Designing a nanobody against an Imm51 family immunity protein

The target is an Imm51 family immunity protein from Actinomycetes, possibly a single domain of it: MAESIQVHRVPRQGYDCTFYCGALGADAAIHHEGHEPNGYFLEGLLRYLDPDLAEAVELDSEAGMFSVFGKRRQMKKVQRLLSPYLHDGDRVTTALRAAEAENFQFDD

The starting nanobody, numbered sequentially along its chain: QVQLQESGGGLVQAGGSLKLSCTASGLTDSIHLMGWFRQIARKKREFVASIYADDDTTNYLDSVKGRFIISRDDAKNTLYLQMNSLKPEDTAVYYCAAIAITLVGGKRRASLYWGQGTQVTVSS

Modelled complex:
């Protein structure tokens, strides 16, 4: 079930996507590809998939959590972009191999 | 700024039940998400369950779905984990966790807080 990303309200009329790392169905695949499935990796995946969005939102993740803030429309886009990967090891593996072929740097 | 205290751990027979509690104090209005993690001996801490403070949306580790129920009582600032059909493999130190979102110097910050853990031992 791809239910991990939720959009919620935060102070100063903002929205967020925040969740704990370490419980995603894709974690094993991320490990197998040589990455840590932590908040830094997921920020990297967002930067790979949509660098303009990643630059426009507030990134505040750490090893134990993914946390980003922005406008509602931006958070819905974060949800839409990342959700297909979180519980789909094959999809994340394909994306990681494409990113590696492009020399993309995940800061995980 | 958020303090978490677990209780309710102990020794229980396989097939039994146990209910963990975690009381939050401090800036509890800033709590956005709470959860339970566990650390099985010689393994990394693993996620067990979480619940969002605003709408009670929950997530569970696949291996505990149908056996464990996370819940909260907002009036008491208390998080619960009802653990049913316990197995020896559930033996671990269980940790309460909270993510709080606050303003620091006008900027949003997410902070992760941990309790000190409570031991659950499931005997065969």

Every structure and binding outcome here comes from computation, not from experiment.

What happens when the starting nanobody takes D54A in CDR2, along with K107R and R108P in CDR3?

Result: Predicted binding is improved, and this design becomes the incumbent, on which new replacements are made. The salt bridge to target E58 passes from binder position 108 to R107, while P108 keeps the contact with target F69 and adds target Q13. Binder A54 gives up a hydrogen bond to target H8. Dividing charge pairing and packing between neighbours may suit CDR3, but the round isolates no single replacement.

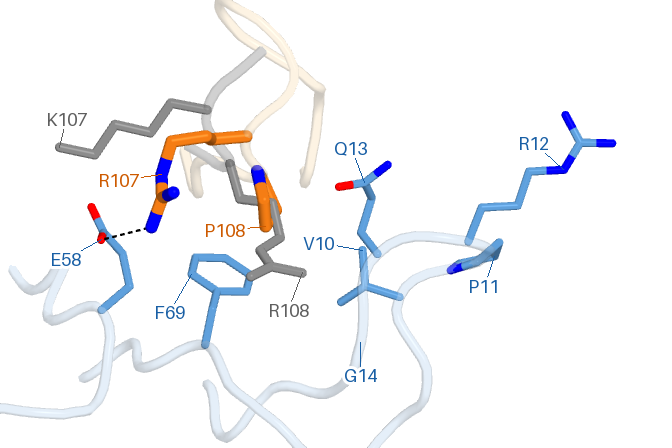
R108P and K107R near target Q13, E58 and F69, with old side chains gray, new ones orange and target residues blue. In every panel, a dashed line is a polar contact in that particular model; the text counts only contacts that most of the models share.

How does the binder respond to P108E?

Result: The predicted effect is strongly negative. Proline rests against target Q13 and F69, whereas the glutamate variant cannot be placed reliably. An acid may be a poor partner for that aromatic ring, and the loop also loses proline's rigidity.

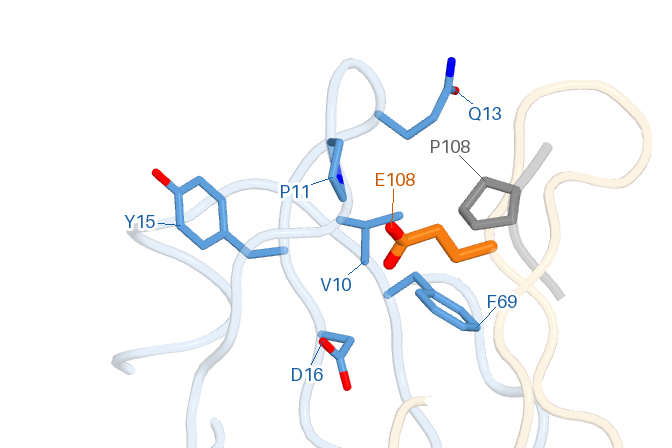
P108E laid onto the earlier pose, near target Q13, D16 and F69.

What about S30D in CDR1, together with D56S and T57I in CDR2?

Result: The variant outperforms the incumbent in silico, and all three replacements carry forward. Binder positions 30 and 56 have no lasting contact before or after, and I57 lies against target Q6 as threonine does. Elsewhere, binder D55 gains packing with target H8 and binder L112 with target M65, while the binder's L33 backbone loses its hydrogen bond to target Y20. The contacts do not reveal which replacement matters.

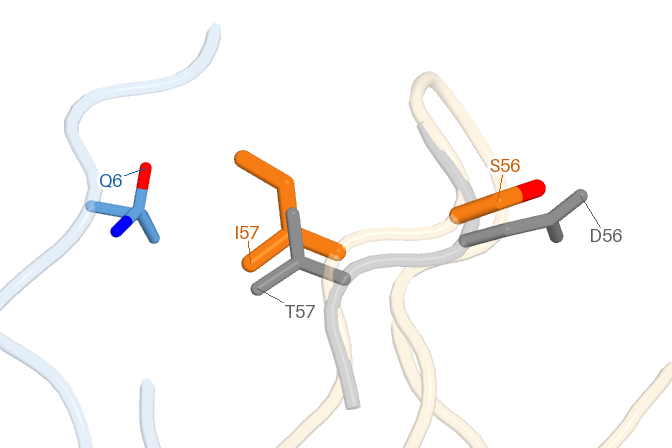
T57I and D56S, shown with target Q6.

What does an aromatic ring in CDR2, N59Y, do?

Result: Predicted binding is sharply reduced. Asparagine only grazes target A2 and E3, while tyrosine spreads over target A2, E3, S4 and Q6 and hydrogen-bonds to Q6. Binder D55 loses its packing with target H8, and binder L112 trades target M65 for G64. The new contacts may come at the expense of the fit elsewhere.

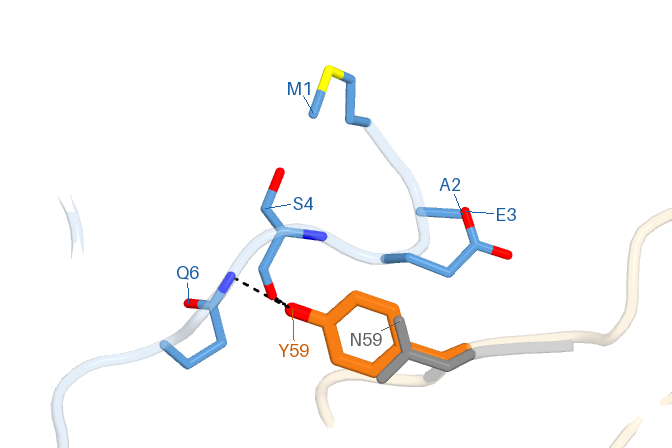
N59Y beside target A2, E3, S4 and Q6.

And a ring in CDR1, through L33F?

Result: This is predicted to be very harmful. Leucine nestles against target F19 and Y20, and with phenylalanine no dependable binding arrangement emerges. The larger, stiffer side chain probably does not fit there.

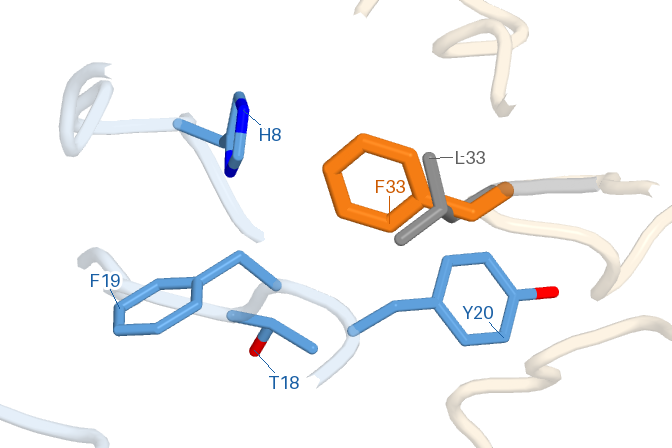
L33F next to target T18, F19 and Y20.

How does I99Q in CDR3 fare?

Result: It underperforms badly in silico. Like isoleucine, glutamine contacts target T18, Y20 and M65, and the backbones of binder residues 99 and 33 gain hydrogen bonds to Y20. However, binder D55, A97 and A110 lose packing with target H8, Y20 and M65, respectively. A long, flexible side chain ending in an amide may be costly to bury here.

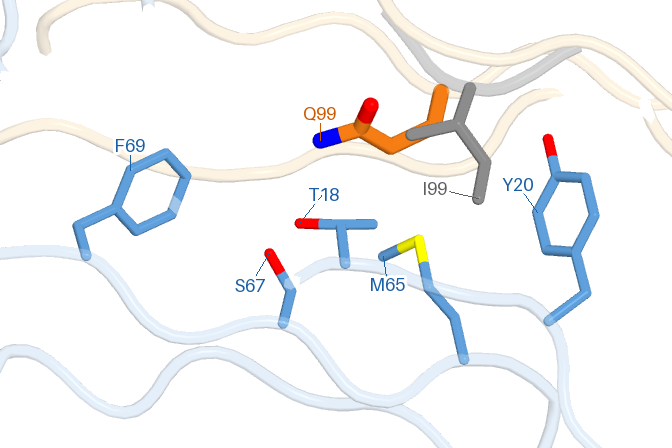
I99Q among target T18, Y20 and M65.

What if A54E accompanies two returns to starting residues, I57T and R107K?

Result: The combination is predicted to impair binding greatly. Binder E54 sits more closely against target H8 than alanine does, and T57 still meets target Q6, but K107 merely brushes target E58 where arginine forms a salt bridge. Binder D55 and L112 also lose their packing with target H8 and M65. The missing salt bridge is one plausible cause among these changes.

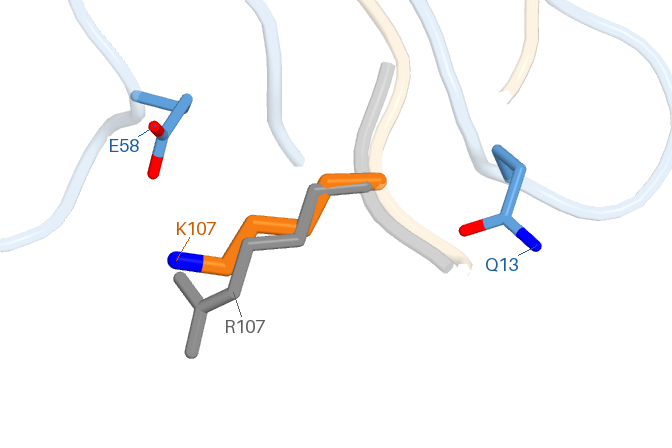
R107K near target Q13 and E58.

What follows from S50P, L103I and P108L together?

Result: Predicted binding is much reduced, and the complex becomes uncertain. In the incumbent, S50 touches target Y20, L103 touches target Q13, and P108 meets target Q13 and F69. Adding one proline and removing another could disturb the backbone in either place.

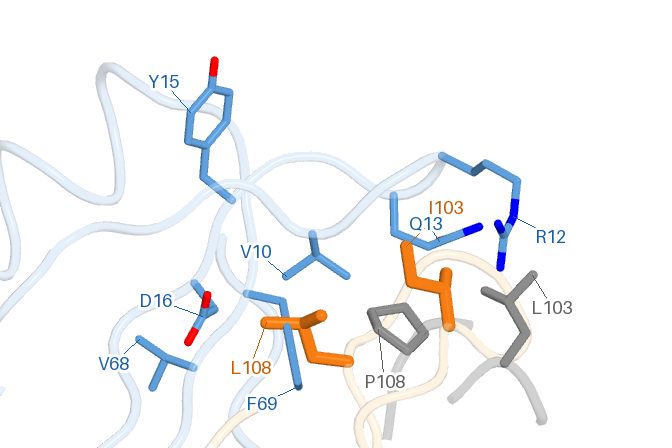
P108L and L103I laid onto the earlier pose, near target V10, Q13 and F69.

What is the effect of D55Y on its own?

Result: It is predicted to be highly harmful. The aspartate lies against target H8 and hydrogen-bonds to it, while the tyrosine variant finds no convincing position on the target. That histidine seems to favor a small hydrogen-bond acceptor here over a bulky ring.

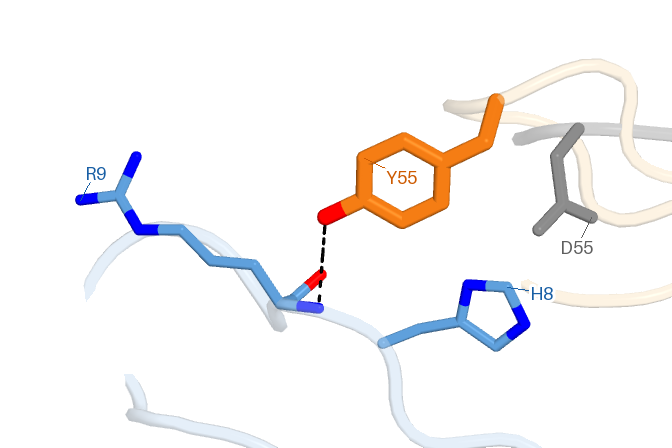
D55Y beside target H8 and R9.

How do Y52F, R107K and A110L perform as a set?

Result: They underperform severely in silico, leaving no trustworthy complex. Binder Y52 hydrogen-bonds to the backbone of target T18, and phenylalanine lacks its hydroxyl. Lysine may weaken the pairing with target E58, and leucine may crowd the spot where binder A110 meets target D60 and M65. Any of these could contribute.

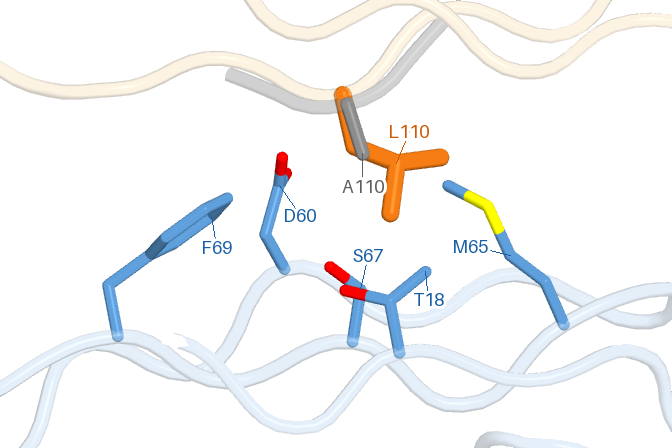
A110L laid onto the earlier pose, near target D60, M65 and F69.

What happens with the larger side chains of S50M, N59K and L112W?

Result: The predicted effect is heavily negative, and the binder's placement is unresolved. In the incumbent, S50 and L112 both touch target Y20, L112 also reaches target E62 and M65, and N59 skims the target's N-terminus. Crowding around Y20 is a reasonable guess.

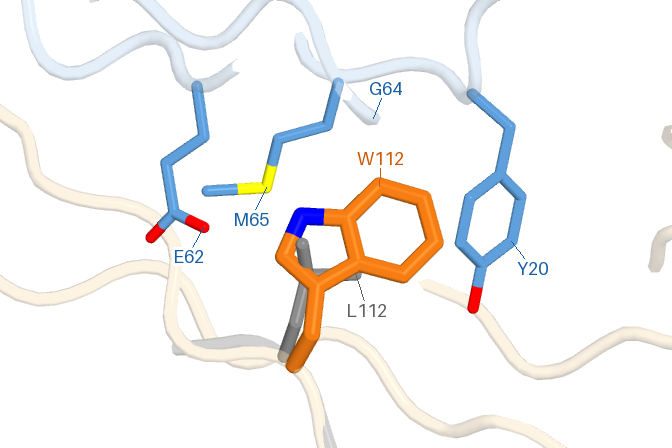
L112W laid onto the earlier pose, near target Y20, E62 and M65.

Where do A54S, L103Y and R107N lead?

Result: Predicted binding is greatly reduced, with no reliable structure to inspect. Binder A54 has little contact to lose, but L103 leans on target Q13 and R107 pairs with target E58. Neutral asparagine cannot keep that salt bridge, though its share of the loss is unknown.

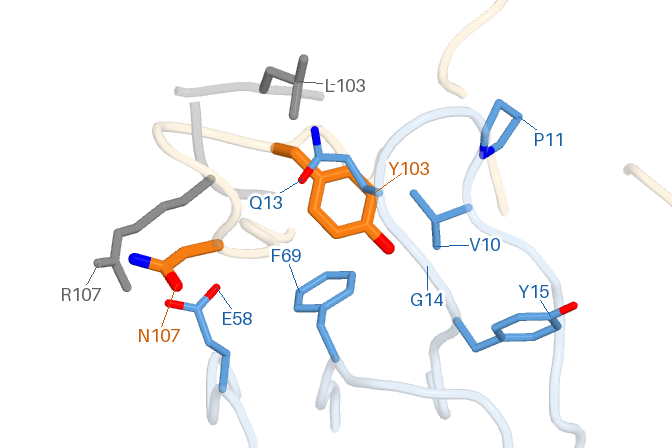
L103Y and R107N laid onto the earlier pose, near target Q13 and E58.

How does N59H compare with the incumbent?

Result: It underperforms in silico, though by less than N59Y. In place of asparagine's faint contact, histidine presses against target E3 and S4 and hydrogen-bonds to their backbone. These gains do not explain the decline, but both rings suggest that engaging the target's N-terminus from here brings no benefit.

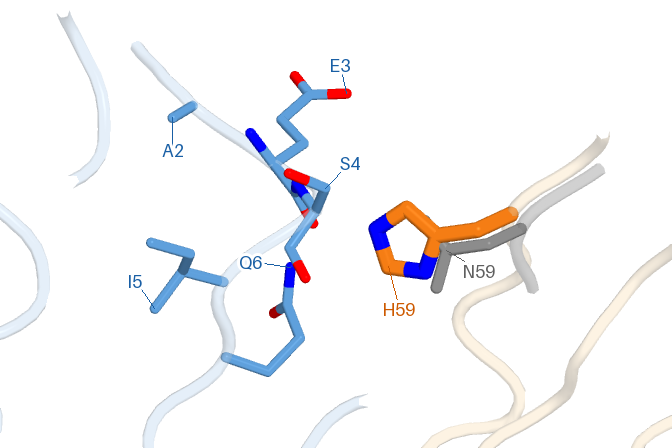
N59H alongside target A2, E3 and S4.

What comes of I57L, A98R and R107M?

Result: Together they are predicted to impair binding severely. None of the new residues holds a lasting contact, so the binder loses I57's packing with target Q6, A98's light touch on target Y20 and R107's salt bridge to target E58. Binder D55 also loses packing with target H8. The losses are too widespread to assign to one replacement.

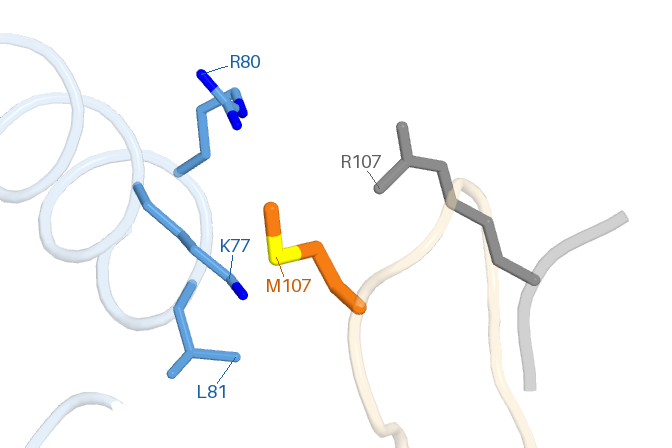
R107M with the old binder laid onto the new pose, near target K77, R80 and L81.

And if the replacements are T58W, R107F and R109K?

Result: This round is predicted to be very harmful, and it yields no credible complex. In the incumbent, T58 makes no regular contact and R109 only skirts target D60 and F69. Removing the charge opposite target E58 is the most visible chemical loss, although the other replacements may act indirectly.

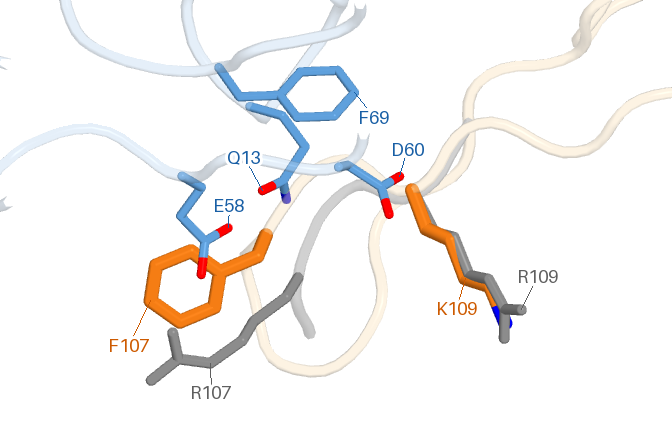
R109K and R107F laid onto the earlier pose, near target E58, D60 and F69.

What do S50A, N59R and L103Y do in combination?

Result: The variant underperforms by a wide margin in silico, and its contacts cannot be read with confidence. It removes a hydroxyl beside target Y20, puts a long cation near target A2 and E3, and enlarges the residue touching target Q13. Which matters most remains open.

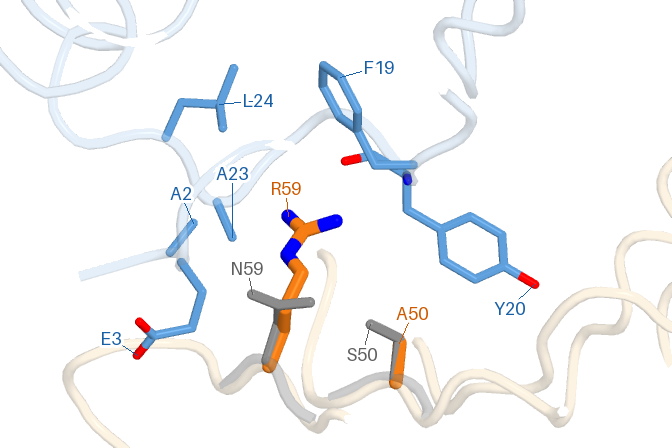
N59R and S50A laid onto the earlier pose, near target A2, E3 and Y20.

What does I99T do in CDR3?

Result: Predicted binding is improved, and this design becomes the incumbent. Threonine keeps isoleucine's contacts with target Y20 and M65, lets go of target T18, and hydrogen-bonds to Y20 through both side chain and backbone. The binder's L33 backbone regains its bond to Y20, while binder A97 and A110 lose packing with Y20 and M65. Glutamine gains the same backbone bonds, so the advantage probably lies in threonine's compact, branched shape and well-placed hydroxyl.

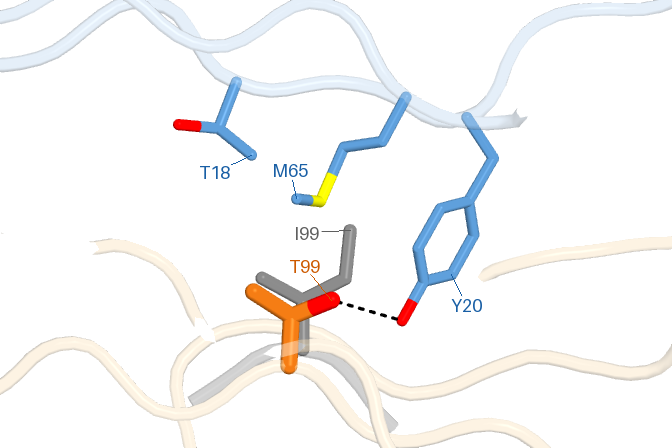
I99T among target T18, Y20 and M65.

How does this incumbent take L33V, M34F and Y52R?

Result: The predicted effect is strongly negative, and no binding mode is well supported. In the incumbent, L33 lies along target T18, F19 and Y20, M34 hardly reaches Y20, and Y52 contacts target Q6 and H8 while bonding to the T18 backbone. Valine may be too short and arginine a poor substitute for the ring, but the round cannot separate these from M34F.

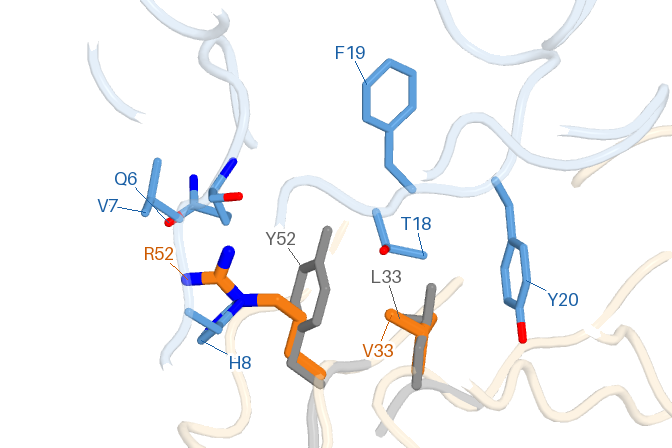
Y52R and L33V laid onto the earlier pose, near target Q6, H8, T18 and Y20.

The best design overall is the one from the I99T round, which far outperforms the starting nanobody in silico and has a confidently predicted interface. It carries S30D, D54A, D56S, T57I, I99T, K107R and R108P.

Its sequence: QVQLQESGGGLVQAGGSLKLSCTASGLTDDIHLMGWFRQIARKKREFVASIYAADSITNYLDSVKGRFIISRDDAKNTLYLQMNSLKPEDTAVYYCAATAITLVGGRPRASLYWGQGTQVTVSS

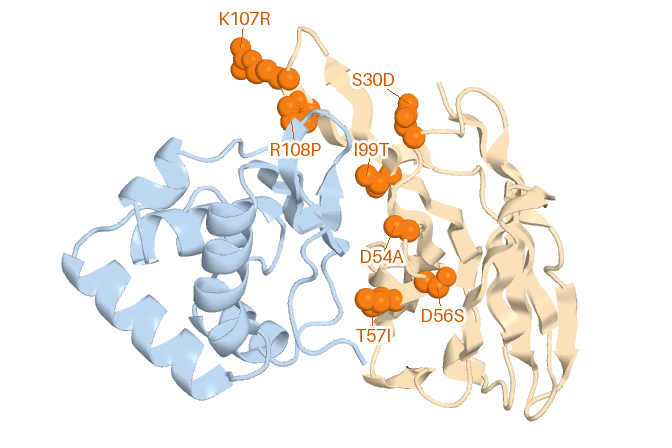
The whole final complex, with the target pale blue, the binder pale orange and side chains that differ from the start as orange spheres.

What, then, does this target want from a binder? The predictions favor a close fit around target Y20, supplied by binder L33, F37, F47, S50, T99 and L112. Leucine suits position 33 better than phenylalanine, and position 99 does best with a small, branched side chain that can hydrogen-bond. Around target H8, the favored design uses side chains that both pack and hydrogen-bond: binder H32 bonds to target D16, binder Y52 to the backbone of target T18, and binder D55 to H8 itself.

In CDR3, the predictions favor proline at 108 against target Q13 and F69, with aliphatic I101 and L103 nearby and a small A110 whose backbone bonds to target D60. They also favor arginine at 107 opposite target E58, which binder R109 joins in the final design, although position 107 is only ever changed alongside others.

They argue against rings at binder positions 33, 55 and 59, glutamine at 99 and glutamate at 108. Added contact alone does not improve predicted binding, as the reach from position 59 toward the target's N-terminus shows.